Engineering an antibody Fv against a DUF6916 domain protein

The target was a DUF6916 domain-containing protein from Alcanivoracaceae: MSDLLTLAQAHAACGSTFVTRVRSTAGEVCVPLLLEQVTESPARSGYVQFALLFTAPAAQPLVQATFLLTHDTLGETPVFLVPVGQRGDLIEYEAVFSYPEPTEPAGT

The starting antibody Fv had these variable domains: VH: EVQLVESGGGLVKPGGSLKLSCAASGFTFSNYLMSWVRQSPEKRLEWVAEVDQFGNNKYYPDTLTGRFTISRDNAKNTLYLEMTSLRSEDTAMYYCASLGDLIGYWGQGTLVTVSA VL: DIVMTQSPSSLAVSVGEKVTMSCRSSQSLSFDNGKINLLAWFQQKPGQSPKMLIYWSSDRVSGVPDRFTGSGSGTDFTLTISSVQAEDLAVYYCKQGRRGYTFGGGTKLEIK

Modelled complex:
């Protein structure tokens, strides 16, 4: 298990929904985020780079910040979300990842 | 109290231009995506433009692309619609609105009449 | 483009009667596996601008009387007024927000 979302996990989760919780005047609200797209950058200098595009309801807009996203099979992962556009009642959010390539195989 | 007050409507000849304004108060204007919606004399509602909270991303229906330009000035709490190459079918009441909000703020409208 | 079709175009009822009106979209308005439907209902009284009544197909805006009920999912949606009041005289519009915005043609409610 990893706290950081891996590229493989992102591809597997594409088309599925993550959830974050935010406070509102009516208490805590769950905001669904649909993972629409995963875009890879070419590997460089031993780094993995990719971007995620999420959509979520505009009625509960998320400010630019790090949110703890929950997923049914992936558990919880912190994700820095940047609002980058809108499609009608949905706001588009981008999350960019850049981290060193793993030097060891996934757990045996 | 939320208020959206449109202005700048009037009578204009076909092919003319007009710039509408919407003064916003009673809420944090820069937190909201803002839209223009028009209502024809036949009472049909049509979305005509939207701009994000920063003024960067702008969206239009395909039928209006190239003729209408939405913009905003967050320092003045003001939304704008610049209309060019106006046609008689653009005759409508033009509303300033926040369509993606849970409350759906609407102004009272400004009338644009395009007539020879 | 998502086409929104409302029916009937008009109807007339007496105070206290139940009213049901329909809104259909040409494509699904579902988000989050159907948990949210990006459909809103607006009321426009004579001489006024539109006012939102219902968002996400079934959630009432604060201050909207509970006689107004939104229901449906996917492509088929209904607004119900359980006991019509005189002040409900208006045109009712649905709006999709799944891809841009499209409004239906409206349903005019008259009071006999």
């Amino acid at each position: 298990m990893s706290d950081l979302l891996t590229l493989a996990q992102a591809h597997a989760a594409c088309g599925s929904t993550f959830v974050t919780r935010v406070r509102s005047t009516a208490g805590e609200v769950c905001v669904p985020l649909l993972l629409e797209q995963v875009t890879e950058s070419p590997a460089r200098s031993g780094y993995v780079q990719f971007a995620l595009l999420f959509t979520a309801p505009a009625a509960q807009p998320l400010v630019q910040a790090t949110f703890l996203l929950t997923h049914d099979t992936l558990g919880e992962t912190p994700v820095f979300l940047v609002p980058v556009g809108q499609r009608g009642d949905l706001i588009e959010y981008e999350a960019v990842f850049s981290y060193p390539e793993p030097t060891e195989p996934a757990g045996t | 109290e939320v208020q959206l007050v449109e202005s700048g409507g009037g009578l204009v000849k076909p092919g003319g231009s007009l710039k509408l304004s919407c003064a916003a108060s009673g809420f944090t204007f820069s937190n909201y995506l803002m839209s223009w919606v028009r209502q024809s004399p036949e009472k049909r509602l049509e979305w005509v433009a939207e701009v994000d909270q920063f003024g960067n991303n702008k969206y239009y229906p395909d039928t209006l692309t190239g003729r209408f330009t939405i913009s905003r000035d967050n320092a003045k709490n003001t939304l704008y619609l610049e209309m060019t190459s106006l046609r008689s079918e653009d005759t409508a009441m033009y509303y300033c609105a926040s369509l993606g909000d849970l409350i759906g703020y609407w102004g009272q409208g400004t009338l644009v009449t395009v007539s020879a | 483009d998502i086409v929104m079709t409302q029916s009937p175009s008009s109807l007339a009822v007496s105070v206290g009667e139940k009213v049901t009106m329909s809104c259909r979209s040409s494509q699904s308005l579902s988000f989050d596996n159907g948990k949210i439907n990006l459909l809103a209902w607006f009321q426009q009284k004579p001489g006024q601008s539109p006012k939102m009544l219902i968002y996400w197909s079934s959630d009432r805006v604060s201050g909207v009387p509970d006689r107004f009920t939104g229901s449906g999912s996917g492509t088929d949606f209904t607004l119900t007024i359980s006991s019509v009041q005189a002040e409900d005289l208006a045109v009712y519009y649905c709006k999709q927000g799944r891809r841009g915005y499209t409004f239906g043609g409206g349903t005019k409610l008259e009071i006999k």

The site comprised the target's strand and loop from Pro83 to Leu90, the stretch from Thr55 to Gln60, and neighbouring strand residues including Thr17, Pro32, Leu34 and Ile91. Numbering is sequential along each chain, not by an antibody scheme. All structures and binding outcomes here were computed, not measured. Each candidate was made from, and compared with, the best design so far, called the parent.

The first candidate combined light-chain L38K and W56S. Leu38 had rested against the target's Asp89 and Leu90, and Trp56 against its Pro57. The modelled interaction became far weaker, and no reliable binding geometry emerged. Replacing two nonpolar surfaces with polar groups probably cost packing, though neither change was tested separately.

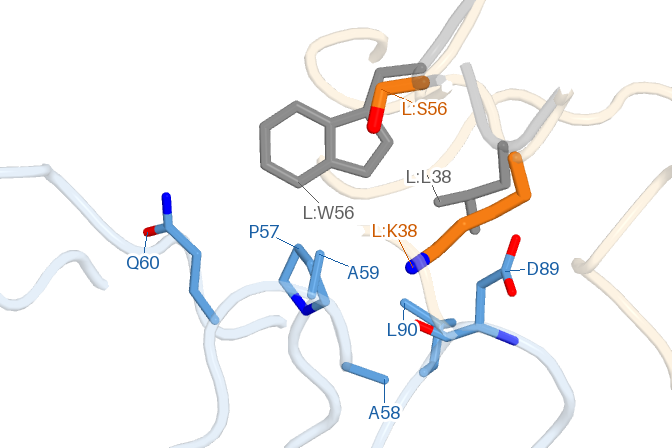
Light-chain L38K and W56S overlaid on the parent's pose near target Pro57, Asp89 and Leu90, with old side chains gray, new ones orange and target residues blue. Here and below, any dashes link polar atoms that lie close in one sampled model; the text counts only contacts that most of the models share.

Light-chain D32Q lengthened and neutralized an aspartate that hydrogen-bonded to the target's Thr17. This candidate underperformed badly in silico and could not be placed with confidence. The change alone was responsible, but the contacts did not establish why.

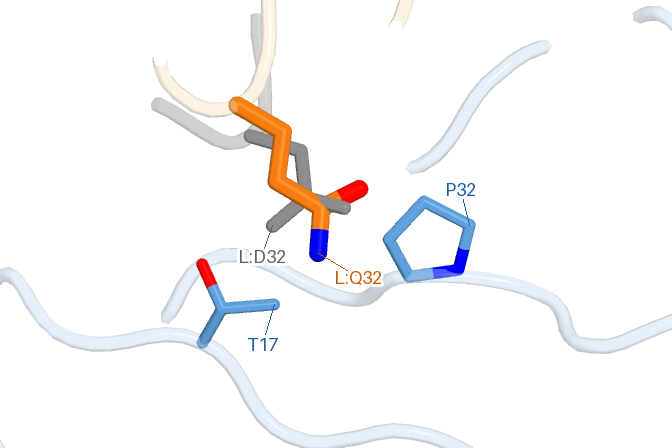
Light-chain D32Q with target Thr17 and Pro32.

Light-chain F31T and D32T altered that aspartate along with its neighbour, whose ring lay across the target's Pro32, Leu34, Thr55, Pro57 and Leu90. The pair ranked far lower, with no dependable pose. Threonine probably covered too little of this largely nonpolar patch, although the change at position 32 could have sufficed.

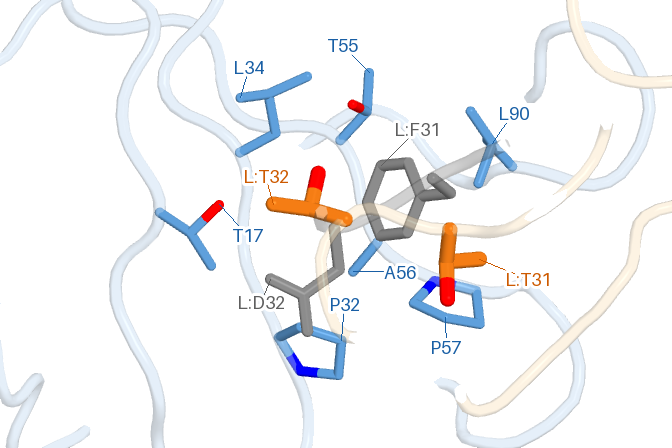
Light-chain F31T and D32T with target Thr17, Pro32, Leu34 and Pro57.

Heavy-chain L102N replaced a leucine touching the target's Ala59, while light-chain F31Y added a hydroxyl to the ring on the nonpolar patch. Predicted affinity was essentially unchanged, and the parent was retained. Asn102 still met Ala59. Tyr31 lost the target's Pro32 but hydrogen-bonded to the Thr55 backbone, suggesting that another aromatic ring could fit.

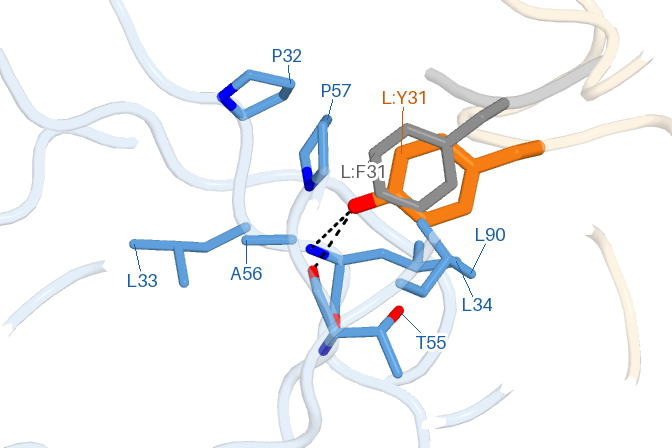
Light-chain F31Y with target Pro32, Leu34, Thr55, Pro57 and Leu90.

Next came heavy-chain F54I with light-chain G97D. Phe54 had only grazed the target's Pro83, whereas Gly97 formed a backbone-to-backbone hydrogen bond with its Asp89. The modelled interface deteriorated sharply, leaving no trustworthy pose. A new carboxylate beside Asp89 could have caused both crowding and repulsion, though F54I may have contributed.

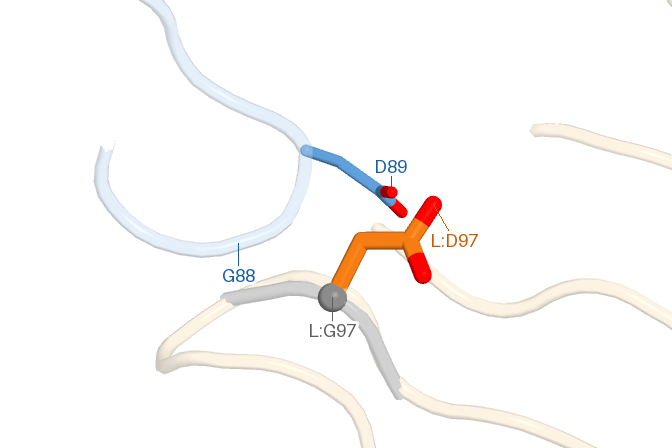
Light-chain G97D overlaid on the parent's pose beside target Gly88 and Asp89.

Heavy-chain Y59V accompanied light-chain F31V and Y101I. Both tyrosines had hydrogen-bonded to the target's Gln86, Tyr101 also bonded to its Gly88 backbone, and Phe31 covered the nonpolar patch. Predicted affinity was much lower, and the arrangement of the complex was uncertain. The shorter aliphatic side chains offered neither rings nor hydroxyls, so several losses probably added up.

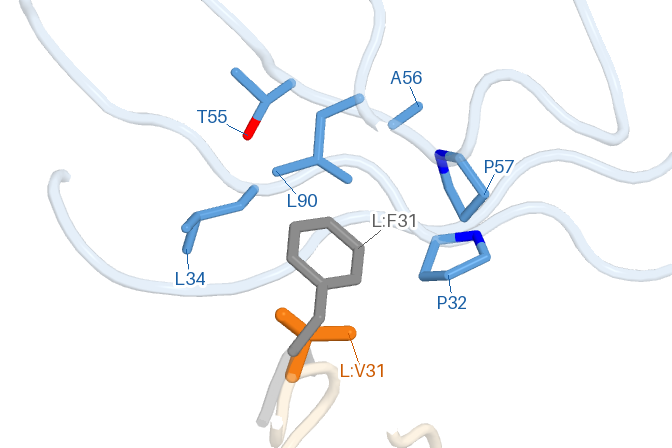
Light-chain F31V overlaid on the parent's pose near target Pro32, Leu34, Pro57 and Leu90.

Heavy-chain G100F was paired with light-chain R98E. Gly100 had shared a backbone hydrogen bond with the target's Ala59, and Arg98 brushed its Arg87 and Leu90. The candidate ranked lower and lacked a convincing pose. A ring may not have fitted in the glycine's place, or the charge reversal may have been unfavourable near the target's acidic residues.

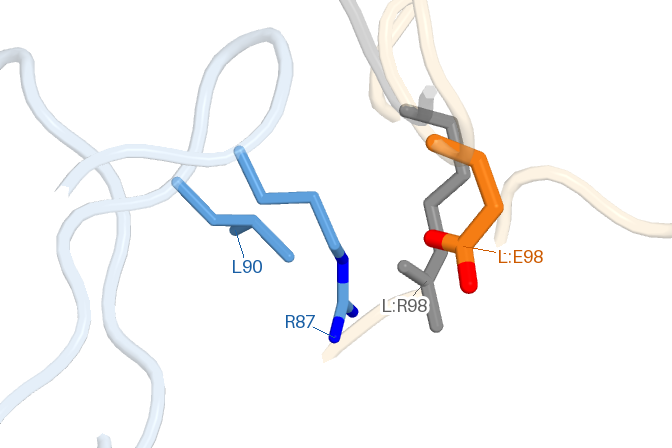
Light-chain R98E with target Arg87 and Leu90.

Heavy-chain L33V shortened a leucine contacting the target's Gln86 and Ile91, and light-chain R99K replaced an arginine close to its likewise positive Arg87. This candidate outperformed the parent in silico and took its place. Val33 kept the Gln86 contact, while Lys99 made no persistent contact, possibly easing repulsion. Neither change could be credited alone, and the surroundings shifted too. Heavy-chain Glu50 moved its hydrogen bond from the target's Gln86 to the Gly88 backbone, and light-chain Asp32 lost its bond to Thr17, which was evidently dispensable.

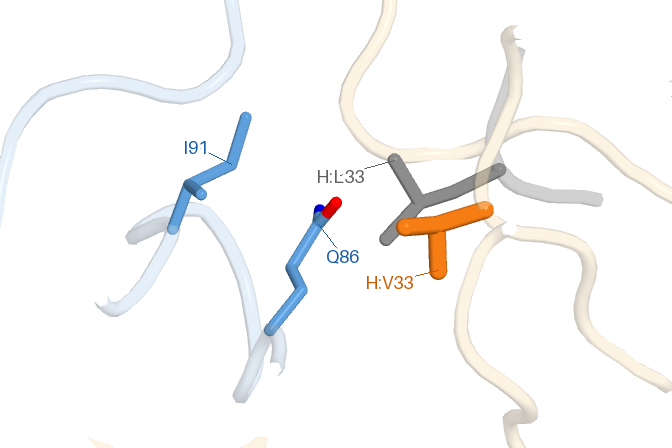
Heavy-chain L33V with target Gln86 and Ile91.

Heavy-chain D101S removed the charge from a residue with no consistent target contact. The modelled interaction got weaker. Ser101 made no lasting contact either, so direct contacts did not explain the result; an effect on the CDR-H3 loop's shape was one possibility.

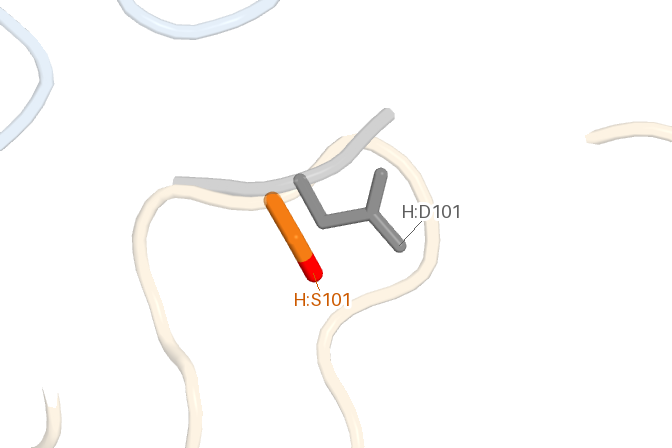
Heavy-chain D101S, with no target residue near enough to draw.

Heavy-chain G100L came with light-chain F31A. In this parent, Gly100 lightly touched the target's Ala58, Ala59, Gln86 and Asp89, and Phe31 still lay on the nonpolar patch. The candidate fell far below the parent in silico, with no credible pose. Leucine may have crowded a tight space, while alanine would have left the patch largely uncovered.

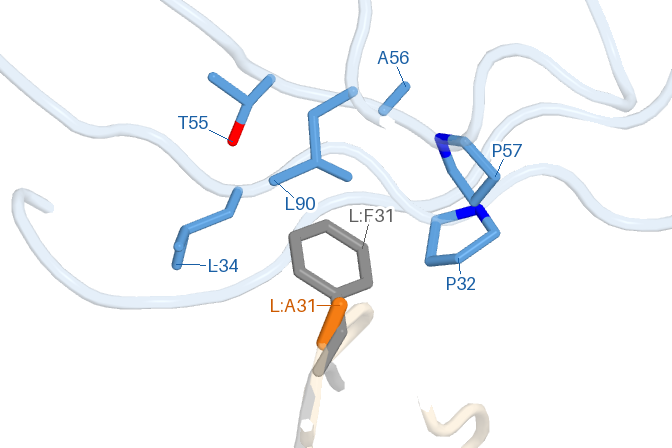
Light-chain F31A overlaid on the parent's pose near target Pro32, Leu34, Pro57 and Leu90.

Heavy-chain E50N shortened the residue bonded to the target's Gly88 backbone, and light-chain F31M put a flexible chain in place of the ring over Leu34 and Pro57. Predicted affinity dropped steeply, and the binding mode was unresolved. Asparagine may have fallen short of Gly88, or methionine may have been a poor substitute for a flat ring.

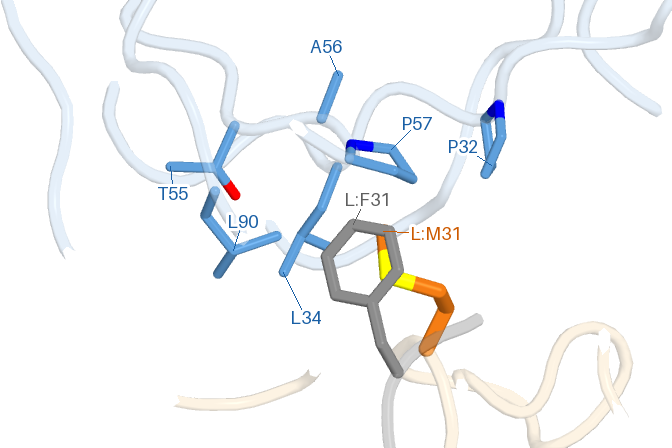
Light-chain F31M with target Pro32, Leu34, Pro57 and Leu90.

Heavy-chain L102N was then tried alone, again replacing the leucine against the target's Ala59. The modelled interface improved, and the candidate became the parent. Asn102 retained that contact, while heavy-chain Gln53 and Phe54 gained contacts with the target's Gly85. The benefit may therefore have come indirectly, from how the heavy chain settled. The earlier neutral result had involved a different parent and an accompanying change.

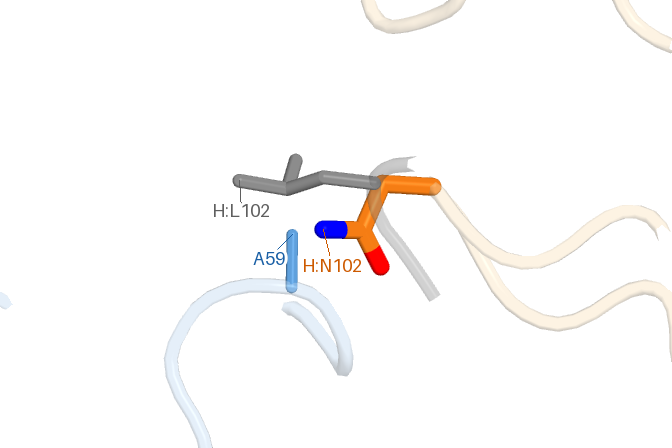
Heavy-chain L102N with target Ala59.

Another candidate carried heavy-chain V33L, G55R and G100S. Val33 had touched the target's Gln86, Gly55 had no regular partner, and Gly100 skimmed the target's Gln86, Gly88 and Asp89. It ranked higher, and all three changes were carried forward. The restored Leu33 contacted the target's Gln86 and Gly88, Arg55 lay against Val84, and Ser100 hydrogen-bonded to Gln86. Heavy-chain Asp52 and Gln53 also gained hydrogen bonds to Gln86, although Asn102 left Ala59. This network around the target's glutamine plausibly explained the gain, with serine small enough to fit where bulkier residues may not have. Individual contributions remained unknown.

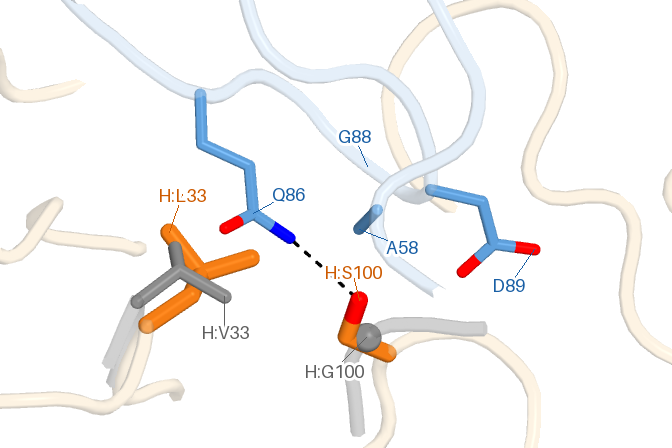
Heavy-chain G100S and V33L with target Ala58, Gln86, Gly88 and Asp89.

Heavy-chain F54L was combined with light-chain F31Y and D32F. Phe54 now spanned the target's Pro83 to Gln86 and reached Ile91, Phe31 covered the nonpolar patch, and Asp32 touched the target's Pro32. The candidate underperformed in silico. Tyr31 gained hydrogen bonds to the target's Thr55 and Ala56, and Phe32 spread from Thr17 to Pro57, but Leu54 kept only Pro83 and Gly85. Light-chain Tyr101 also lost a hydrogen bond to the target's Asp89. These losses may have outweighed the additions.

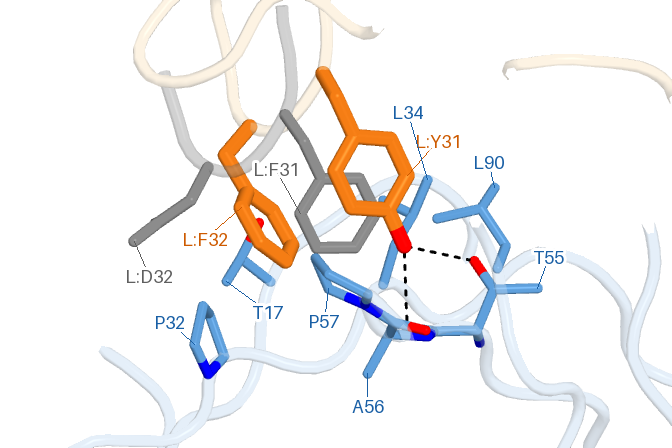
Light-chain F31Y and D32F with target Thr17, Pro32, Leu34, Thr55 and Pro57.

Heavy-chain F54Y and D101S changed the ring along the target's Pro83 to Gln86 strand and an aspartate that now bonded to its Ala58 and Ala59 backbone, close to Asp89. Predicted affinity held about level, so the parent stayed. Tyr54 preserved the ring's contacts. Ser101 lost the Ala58 bond but removed a like charge near the target's Asp89, effects that may have offset each other.

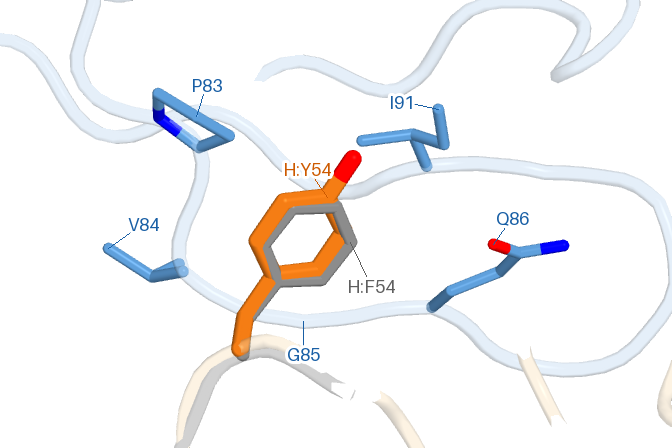
Heavy-chain F54Y with target Pro83, Val84, Gly85, Gln86 and Ile91.

The best design carried heavy-chain G55R, G100S and L102N and light-chain R99K. It ranked far higher than the start and had a confidently predicted interface: VH: EVQLVESGGGLVKPGGSLKLSCAASGFTFSNYLMSWVRQSPEKRLEWVAEVDQFRNNKYYPDTLTGRFTISRDNAKNTLYLEMTSLRSEDTAMYYCASLSDNIGYWGQGTLVTVSA VL: DIVMTQSPSSLAVSVGEKVTMSCRSSQSLSFDNGKINLLAWFQQKPGQSPKMLIYWSSDRVSGVPDRFTGSGSGTDFTLTISSVQAEDLAVYYCKQGRKGYTFGGGTKLEIK

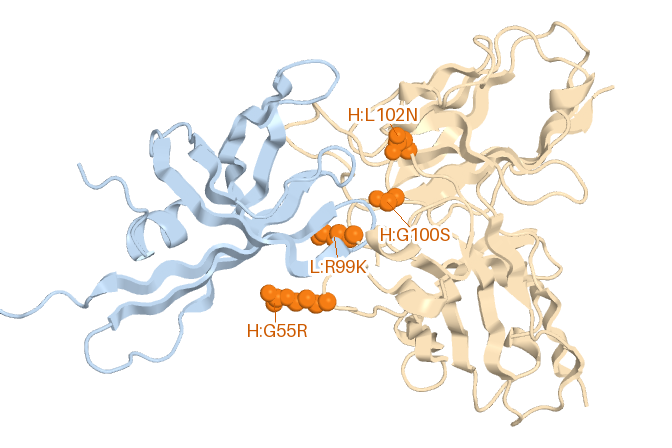
The final complex, with the target pale blue, the binder pale orange and side chains differing from the start as orange spheres.

Overall, the predictions favoured polar partners around the target's Gln86, supplied by heavy-chain Asp52, Gln53 and Ser100, with heavy-chain Glu50 bonding to the Gly88 backbone. The target's Asp89 was held by a salt bridge from light-chain Lys95 and hydrogen bonds from light-chain Gly97 and Tyr101. Aromatic rings appeared to suit light-chain position 31, over the target's Pro32, Leu34, Pro57 and Leu90, and heavy-chain position 54, along its Pro83 to Gln86 strand. Light-chain Leu38 and Trp56 added nonpolar packing. In the heavy-chain CDR-H3 loop, the models favoured asparagine at 102 and gave no reason to replace Asp101.

The predictions argued against glutamine at light-chain position 32. Less certainly, because these changes came in combinations, they disfavoured losing the interface's aromatic rings, adding bulk at heavy-chain position 100, and placing acidic residues at light-chain positions 97 and 98.